Scientist: The site on this DUF1127 domain-containing protein, from an unclassified Bradyrhizobium, is a helical surface where acidic side chains lie among greasy ones. How does an 88-residue minibinder serve both kinds of chemistry?

The target is: MKQRRTKRANSAQIFAFPSSRHCRIVAFIAAEMRKKSSLDEAEGYLIGHLDMEWSRLADLGITDTEIELHCRAFAKAAWQIVFKDHPTWGAA

The starting binder is: DLLLRVLRHLARYRRRARRRYAPPGASPEDRRRFERFLAILARQHPKLRRVPDARAAAELFRAAAREEPDPELREILEELAEDIAALA

Backbone model:
């Protein structure tokens, strides 16, 4: 049985995200994904980045729920850029 | 989303392994053990997209544990796999 902390959402300022730096990071990751030879390799690259991002945010004390929302939004934004430049991966 | 819930567990186990094997003053052997753990996790990233469910995702880590000669890393990989399987 997992222990629960009594503190929840008491650091709302942690959600003050995104920044221009963050948007540039999304674009950079998308550019790297686009260089991969297949959809599977591009997603593997993205998953690796999200894995490291999860760890970084957790070390800052951000809750798992908040990190999940961030990572989902990041992946959506990255794929939007990739599919704009590489639509055949999104179409059959 | 299964992928993101698996990543949650990877982050938890990475933090746990860092505290266990790479604290300040850690031996070179323990630091190598931590680095090996990170490499094992990273090798699973391309495969995680293709798993159909939590049981299959857990099997990636069970397979890694079976091949791992270090009993400490086998144990932590097996525990990780159990937590991932529980996402079913």
């Amino acid at each position: 049985m997992k222990q629960r902390r009594t503190k929840r959402a008491n650091s709302a300022q942690i959600f003050a995200f995104p920044s221009s730096r963050h948007c540039r990071i999304v674009a950079f990751i998308a550019a790297e994904m686009r260089k991969k030879s297949s959809l599977d390799e591009a997603e593997g690259y993205l998953i690796g980045h999200l894995d490291m991002e999860w760890s970084r945010l957790a070390d800052l004390g951000i809750t798992d729920t908040e990190i999940e929302l961030h990572c989902r939004a990041f992946a959506k934004a990255a794929w939007q850029i990739v599919f704009k430049d590489h639509p055949t991966w999104g179409a059959a | 989303d299964l992928l993101l819930r698996v990543l949650r567990h990877l982050a938890r186990y990475r933090r746990r392994a860092r505290r266990r094997y790479a604290p300040p003053g850690a031996s070179p052997e323990d630091r190598r053990r931590f680095e090996r753990f990170l490499a094992i996790l990273a090798r699973q990233h391309p495969k995680l997209r293709r798993v159909p469910d939590a049981r299959a995702a857990a099997e990636l880590f069970r397979a890694a544990a079976r091949e791992e000669p270090d009993p400490e890393l086998r144990e932590i990989l097996e525990e990780l796999a159990e937590d991932i399987a529980a996402l079913a």

Colleague: All structures and binding outcomes here are computational predictions, not experimental measurements. The binder's first helix lays leucines against the target's I47, L50 and W54, and arginines against its D51, D59 and D64. The second helix reaches the target from D40 to D51. Each trial makes substitutions in the parent, the best binder so far.

Scientist: Take H45R. In the binder's second helix, H45 rests against the target's I47, G48 and D51, and hydrogen-bonds to D51.

Colleague: It scores above the start and becomes the parent. Arginine keeps those neighbors and forms a salt bridge with D51, which may explain the gain, although the binder's R49 and R50 each lose a salt bridge and its L10 loses its packing on D51.

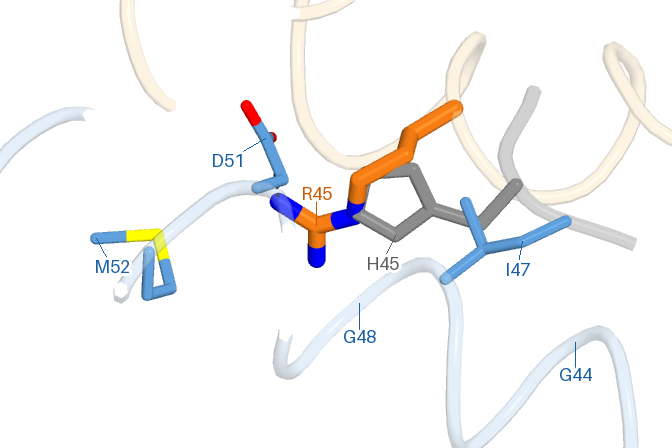
H45R near the target's I47, G48 and D51, with the old side chain gray, the new one orange and target residues blue. Only one of the repeated predictions is pictured each time, with dashes for its possible hydrogen bonds; the text follows the consensus of the predictions, so the two can differ.

Scientist: What about R15H, in the first helix? R15 only grazes the target's A58 and D59.

Colleague: It is predicted to be very damaging, and the binder has no reliable placement. So light a contact hardly explains that, though histidine may lack the charge and reach to complement a nearby acid.

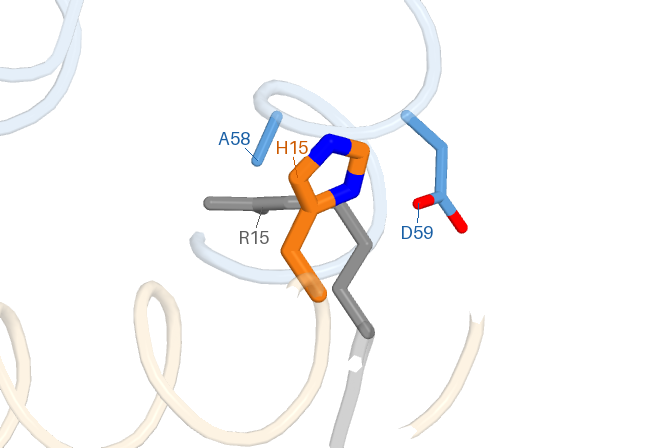
R15H beside the target's A58 and D59.

Scientist: And A11K+R49K? The binder's A11 sits against the target's W54, while R49 lies along D40 and E43, pairing with D40.

Colleague: The pair scores far below the parent, with no trustworthy pose. Lysine might crowd the tryptophan or replace arginine poorly at D40, but the two effects cannot be separated.

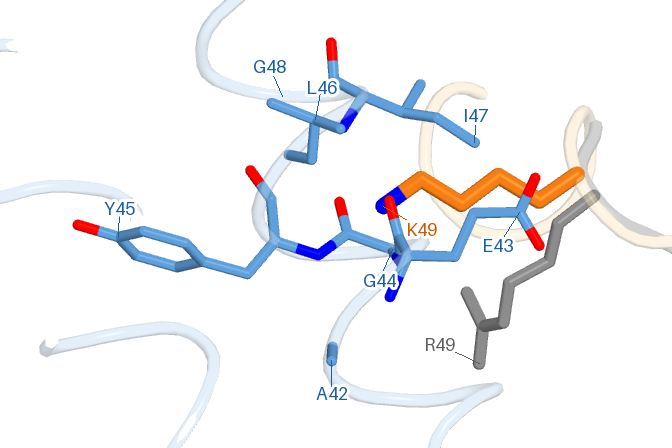
R49K, overlaid on the parent's pose, near the target's E43, G44 and I47.

Scientist: How does R8L fare? R8, on the first helix, lies against the target's W54 and D64.

Colleague: By the model, it is much less likely to bind, and its position is uncertain. Leucine could suit an aromatic ring, but offers nothing to an aspartate. Arginine probably serves both, with its hydrocarbon stem and charged tip.

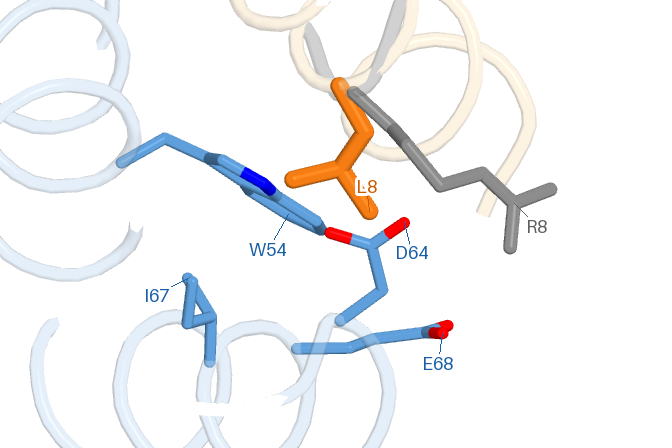
R8L, overlaid on the parent's pose, with the target's W54 and D64.

Scientist: Consider R8A+R14Q. Besides R8's contacts with W54 and D64, this involves R14, which forms a salt bridge with the target's D51 and hydrogen-bonds to its backbone and to S55.

Colleague: That is predicted to be severely damaging, leaving no dependable complex. Two positive charges disappear from an acidic interface, and either loss could be responsible.

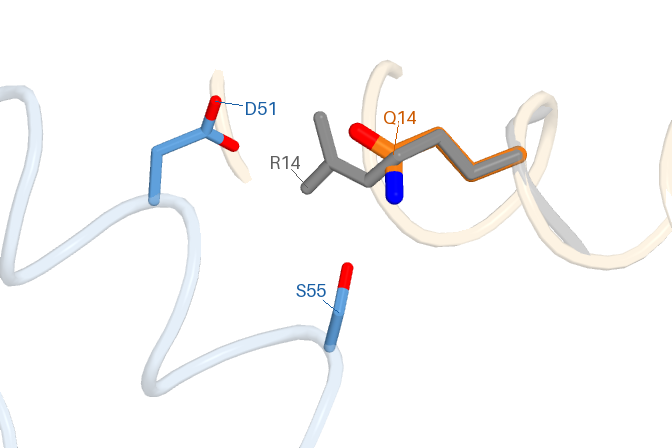
R14Q, overlaid on the parent's pose, with the target's D51 and S55.

Scientist: What happens with L7F+A11L+R18M, all in the first helix? L7 touches the target's L50 and D51, A11 touches W54, and R18 pairs with D59.

Colleague: It falls far below the parent, and the model cannot place it with confidence. Added bulk at two neighboring turns may hold the helix off the target, while methionine gives up a salt bridge. No single substitution can be blamed.

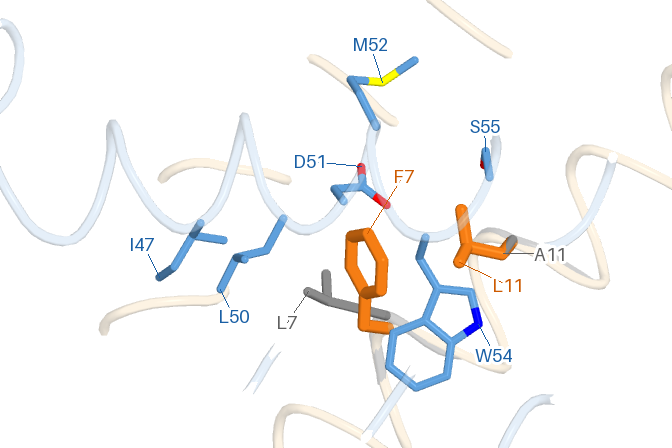
L7F+A11L, overlaid on the parent's pose, near the target's L50, D51 and W54.

Scientist: And R14Q+R15V? R14 engages the target's D51 and S55, and R15 brushes A58 and D59.

Colleague: This variant is far less likely to bind, by the model, and has no settled pose. Again two charges go, and valine is also a weaker helix former than arginine, so there are several possible causes.

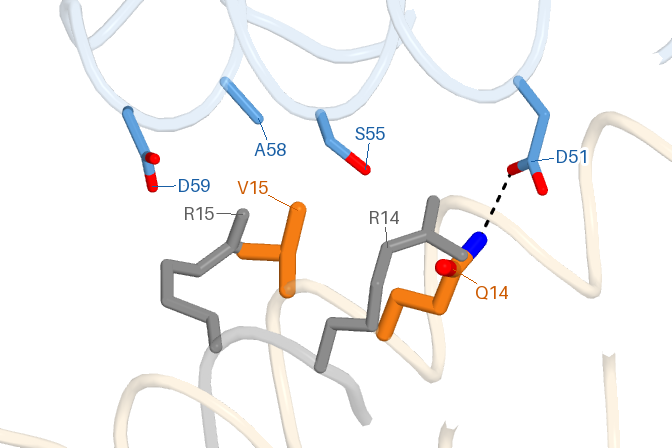
R14Q+R15V with the target's D51, S55, A58 and D59.

Scientist: What does R8N do, where arginine meets the target's W54 and D64?

Colleague: It scores far below the parent, with no convincing arrangement. Since both leucine and asparagine fare badly, neither greasiness nor polarity alone seems enough. The position probably needs length and positive charge.

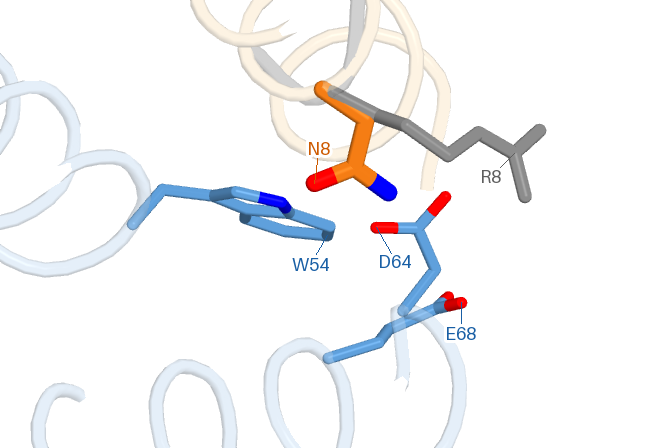
R8N, overlaid on the parent's pose, with the target's W54, D64 and E68.

Scientist: Take L4F+R50H. Near the start of the first helix, L4 nestles against the target's W54, C71 and R72. R50, in the second helix, has no consistent partner in this parent.

Colleague: The combination is predicted to be advantageous and is carried forward with R45. F4 keeps leucine's contacts and adds L50 and E68, and the binder's L7 now reaches W54. H50 merely skims D40. Better filling around the tryptophan is a plausible reason, though histidine's share is unknown.

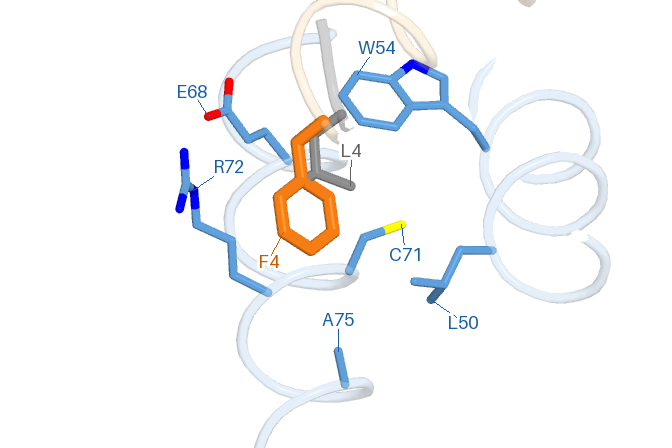
L4F among the target's L50, W54, E68, C71 and R72.

Scientist: How about L7R? L7 now lies against the target's L50, D51 and W54.

Colleague: It is predicted to be highly damaging, with no reliable pose. Despite the nearby aspartate, arginine would probably have to bury its charge between two hydrophobic residues.

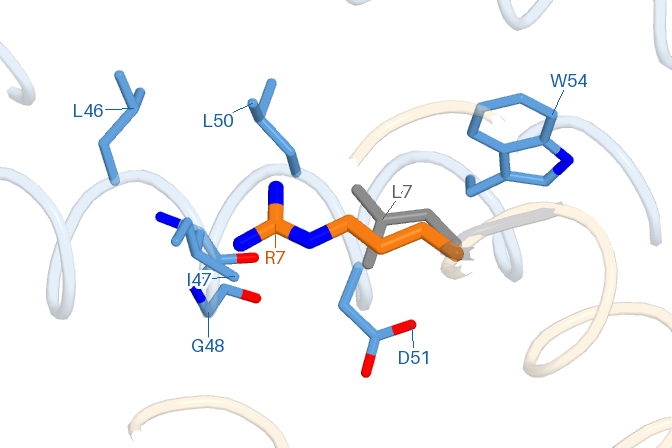
L7R, overlaid on the parent's pose, with the target's L50, D51 and W54.

Scientist: And R15F? In this parent, R15 makes only faint contact with the target's A58.

Colleague: It scores far below the parent, and its placement is unresolved. The contacts again leave this unexplained. As with histidine, losing positive charge near an acidic surface may matter.

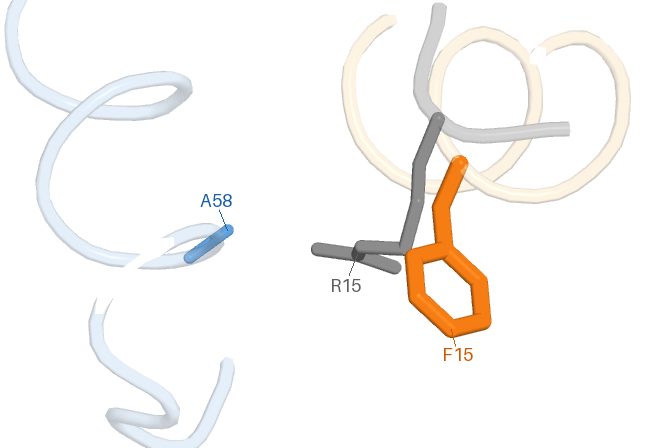
R15F beside the target's A58.

Scientist: What of F4N? The binder's F4 is surrounded by the target's L50, W54, E68, C71 and R72.

Colleague: The model makes it much less likely to bind and finds no firm pose. A small polar amide presumably leaves bare the surface that leucine or phenylalanine covers.

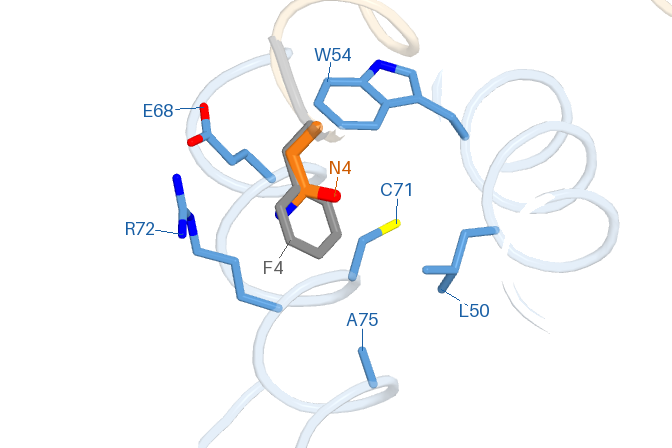
F4N, overlaid on the parent's pose, among the target's L50, W54, C71 and R72.

Scientist: Consider R8Q+A11L. Both original residues touch the target's W54, and R8 also forms a salt bridge with D64 here.

Colleague: Together they are predicted to be very damaging, and no credible complex emerges. Glutamine cannot keep the ion pair, and leucine may be too large where alanine fits. Either could suffice.

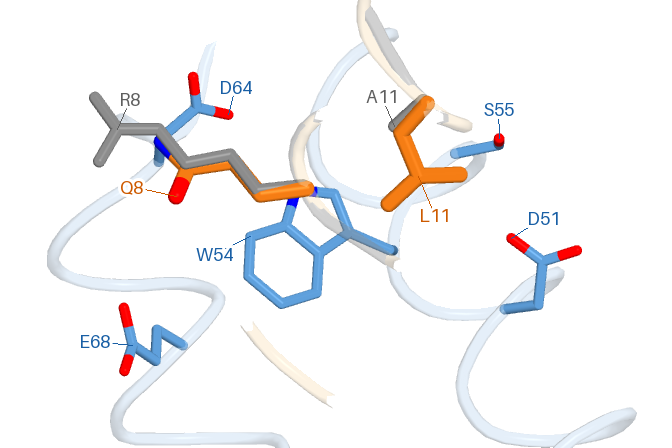
R8Q+A11L, overlaid on the parent's pose, near the target's W54, S55 and D64.

Scientist: What does L7N do at leucine's contact with the target's L50, D51 and W54?

Colleague: It lands far below the parent, without a dependable placement. Asparagine is close to leucine in size, so the likely costs are its polarity and its poorer fit in a helix.

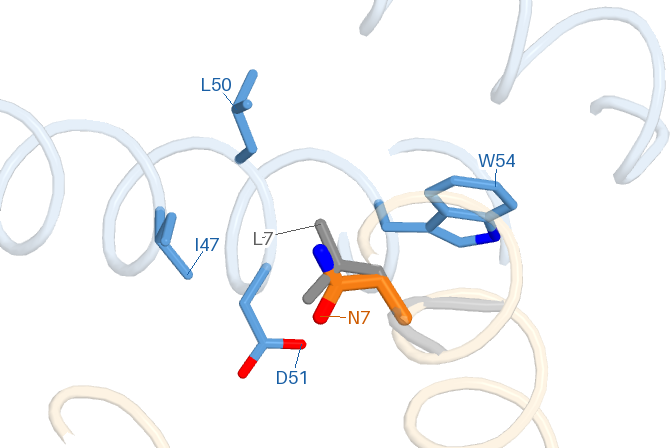
L7N, overlaid on the parent's pose, with the target's L50, D51 and W54.

Scientist: And R5Y+L7F+R8K? The binder's R5 has no lasting target contact, L7 meets L50, D51 and W54, and R8 lies on W54 and pairs with D64.

Colleague: This scores below the parent, though it keeps a defined pose. K8 preserves the packing and salt bridge, F7 adds I47, and Y5 stays clear of the target. The binder's R49 loses its packing on D40. The contacts do not clearly explain the decline, but the surviving pose fits a need for positive charge at 8 and a hydrophobic residue at 7.

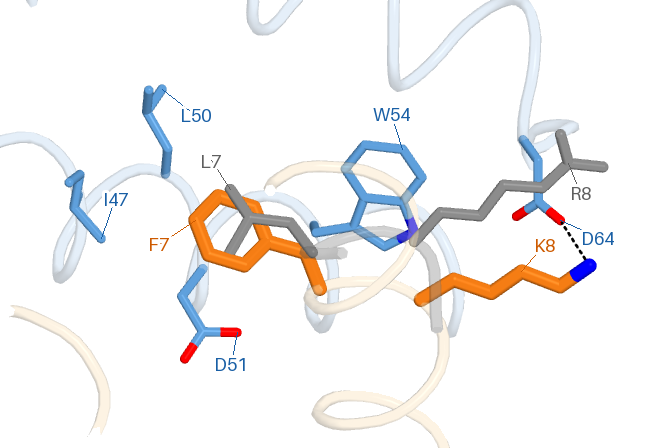
L7F+R8K with the target's I47, L50, D51, W54 and D64.

Scientist: How does L10E fare? L10, on the first helix, is just within reach of the target's D51.

Colleague: It is far less likely to bind, by the model, with no secure pose. Glutamate probably repels D51, and may also compete for the binder's arginines that pair with it.

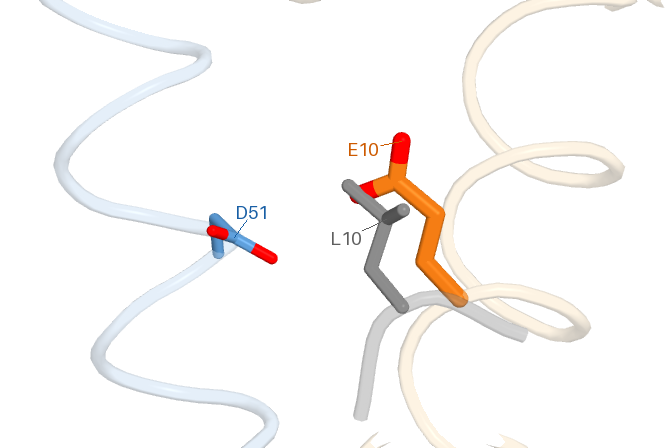
L10E beside the target's D51.

Scientist: What about L7H, where leucine sits against the target's L50, D51 and W54?

Colleague: It is predicted to be severely damaging, and the pose is uncertain. Histidine joins arginine and asparagine, whereas a variant containing phenylalanine holds its pose. That points to polarity, more than ring shape, as the trouble.

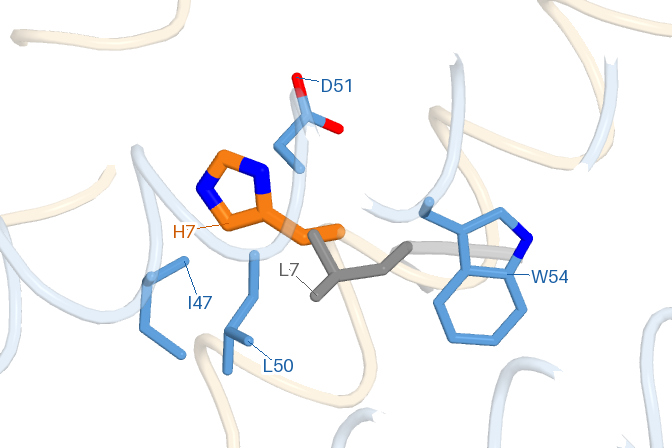
L7H with the target's I47, L50, D51 and W54.

Scientist: Take L10F+L38D+R45A. L10 lightly touches the target's D51, and L38, in the second helix, has no steady partner on the target. R45 rests on I47, G48 and D51, with a salt bridge to D51.

Colleague: It scores far above the parent and replaces it. F10 still only grazes D51, D38 makes no steady contact, and A45 touches D51 alone. The binder's P46 now meets G44, and R49 gains a salt bridge with E41 while leaving I47. R14 loses its backbone hydrogen bond. Alanine may let the second helix settle differently, but none of the three substitutions is isolated. Although arginine scores above histidine at 45, its salt bridge is dispensable in this combination.

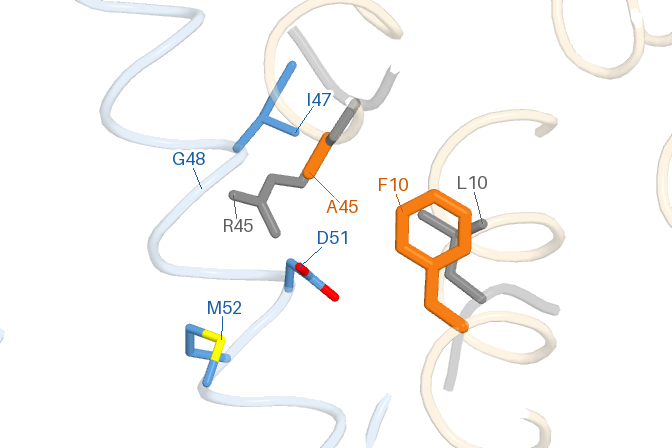
L10F+R45A near the target's I47, G48, D51 and M52.

Scientist: Which design is best overall?

Colleague: That one, which differs from the start by L4F+L10F+L38D+H45A+R50H. It scores far above the start, with a confidently predicted interface.

Its sequence is: DLLFRVLRHFARYRRRARRRYAPPGASPEDRRRFERFDAILARQAPKLRHVPDARAAAELFRAAAREEPDPELREILEELAEDIAALA

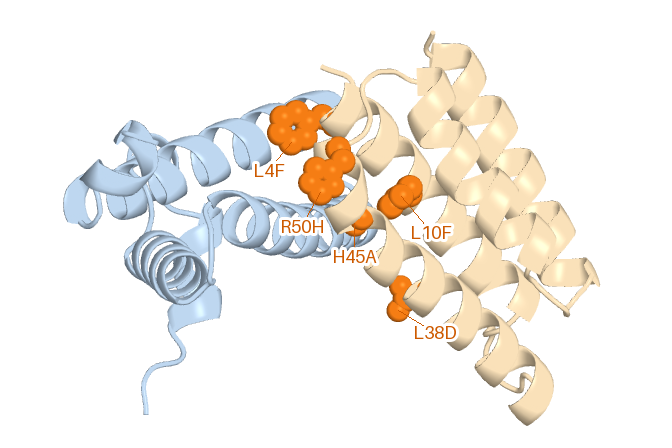
The final complex, with the target pale blue, the binder pale orange and side chains that differ from the start as orange spheres.

Scientist: So what does this target want from a binder?

Colleague: The predictions favor a hydrophobic stripe on the binder's first helix, with phenylalanine at 4 and leucine at 7 against the target's W54 and its neighbors. Alanine at 11 also meets W54, though larger residues there appear only alongside other substitutions.

Around that stripe, they favor long, positive side chains. In the final model, the binder's R8 and R12 pair with the target's D64, R14 with D51, R18 with D59, and R49 with D40 and E41. The evidence is clearest for R8, and for R15 despite its sparse contact. At 45, alanine is favored in company with F10 and D38.

The predictions argue against polar residues at 4 or 7, an acid at 10, and giving up the positive charge at 8 or 15.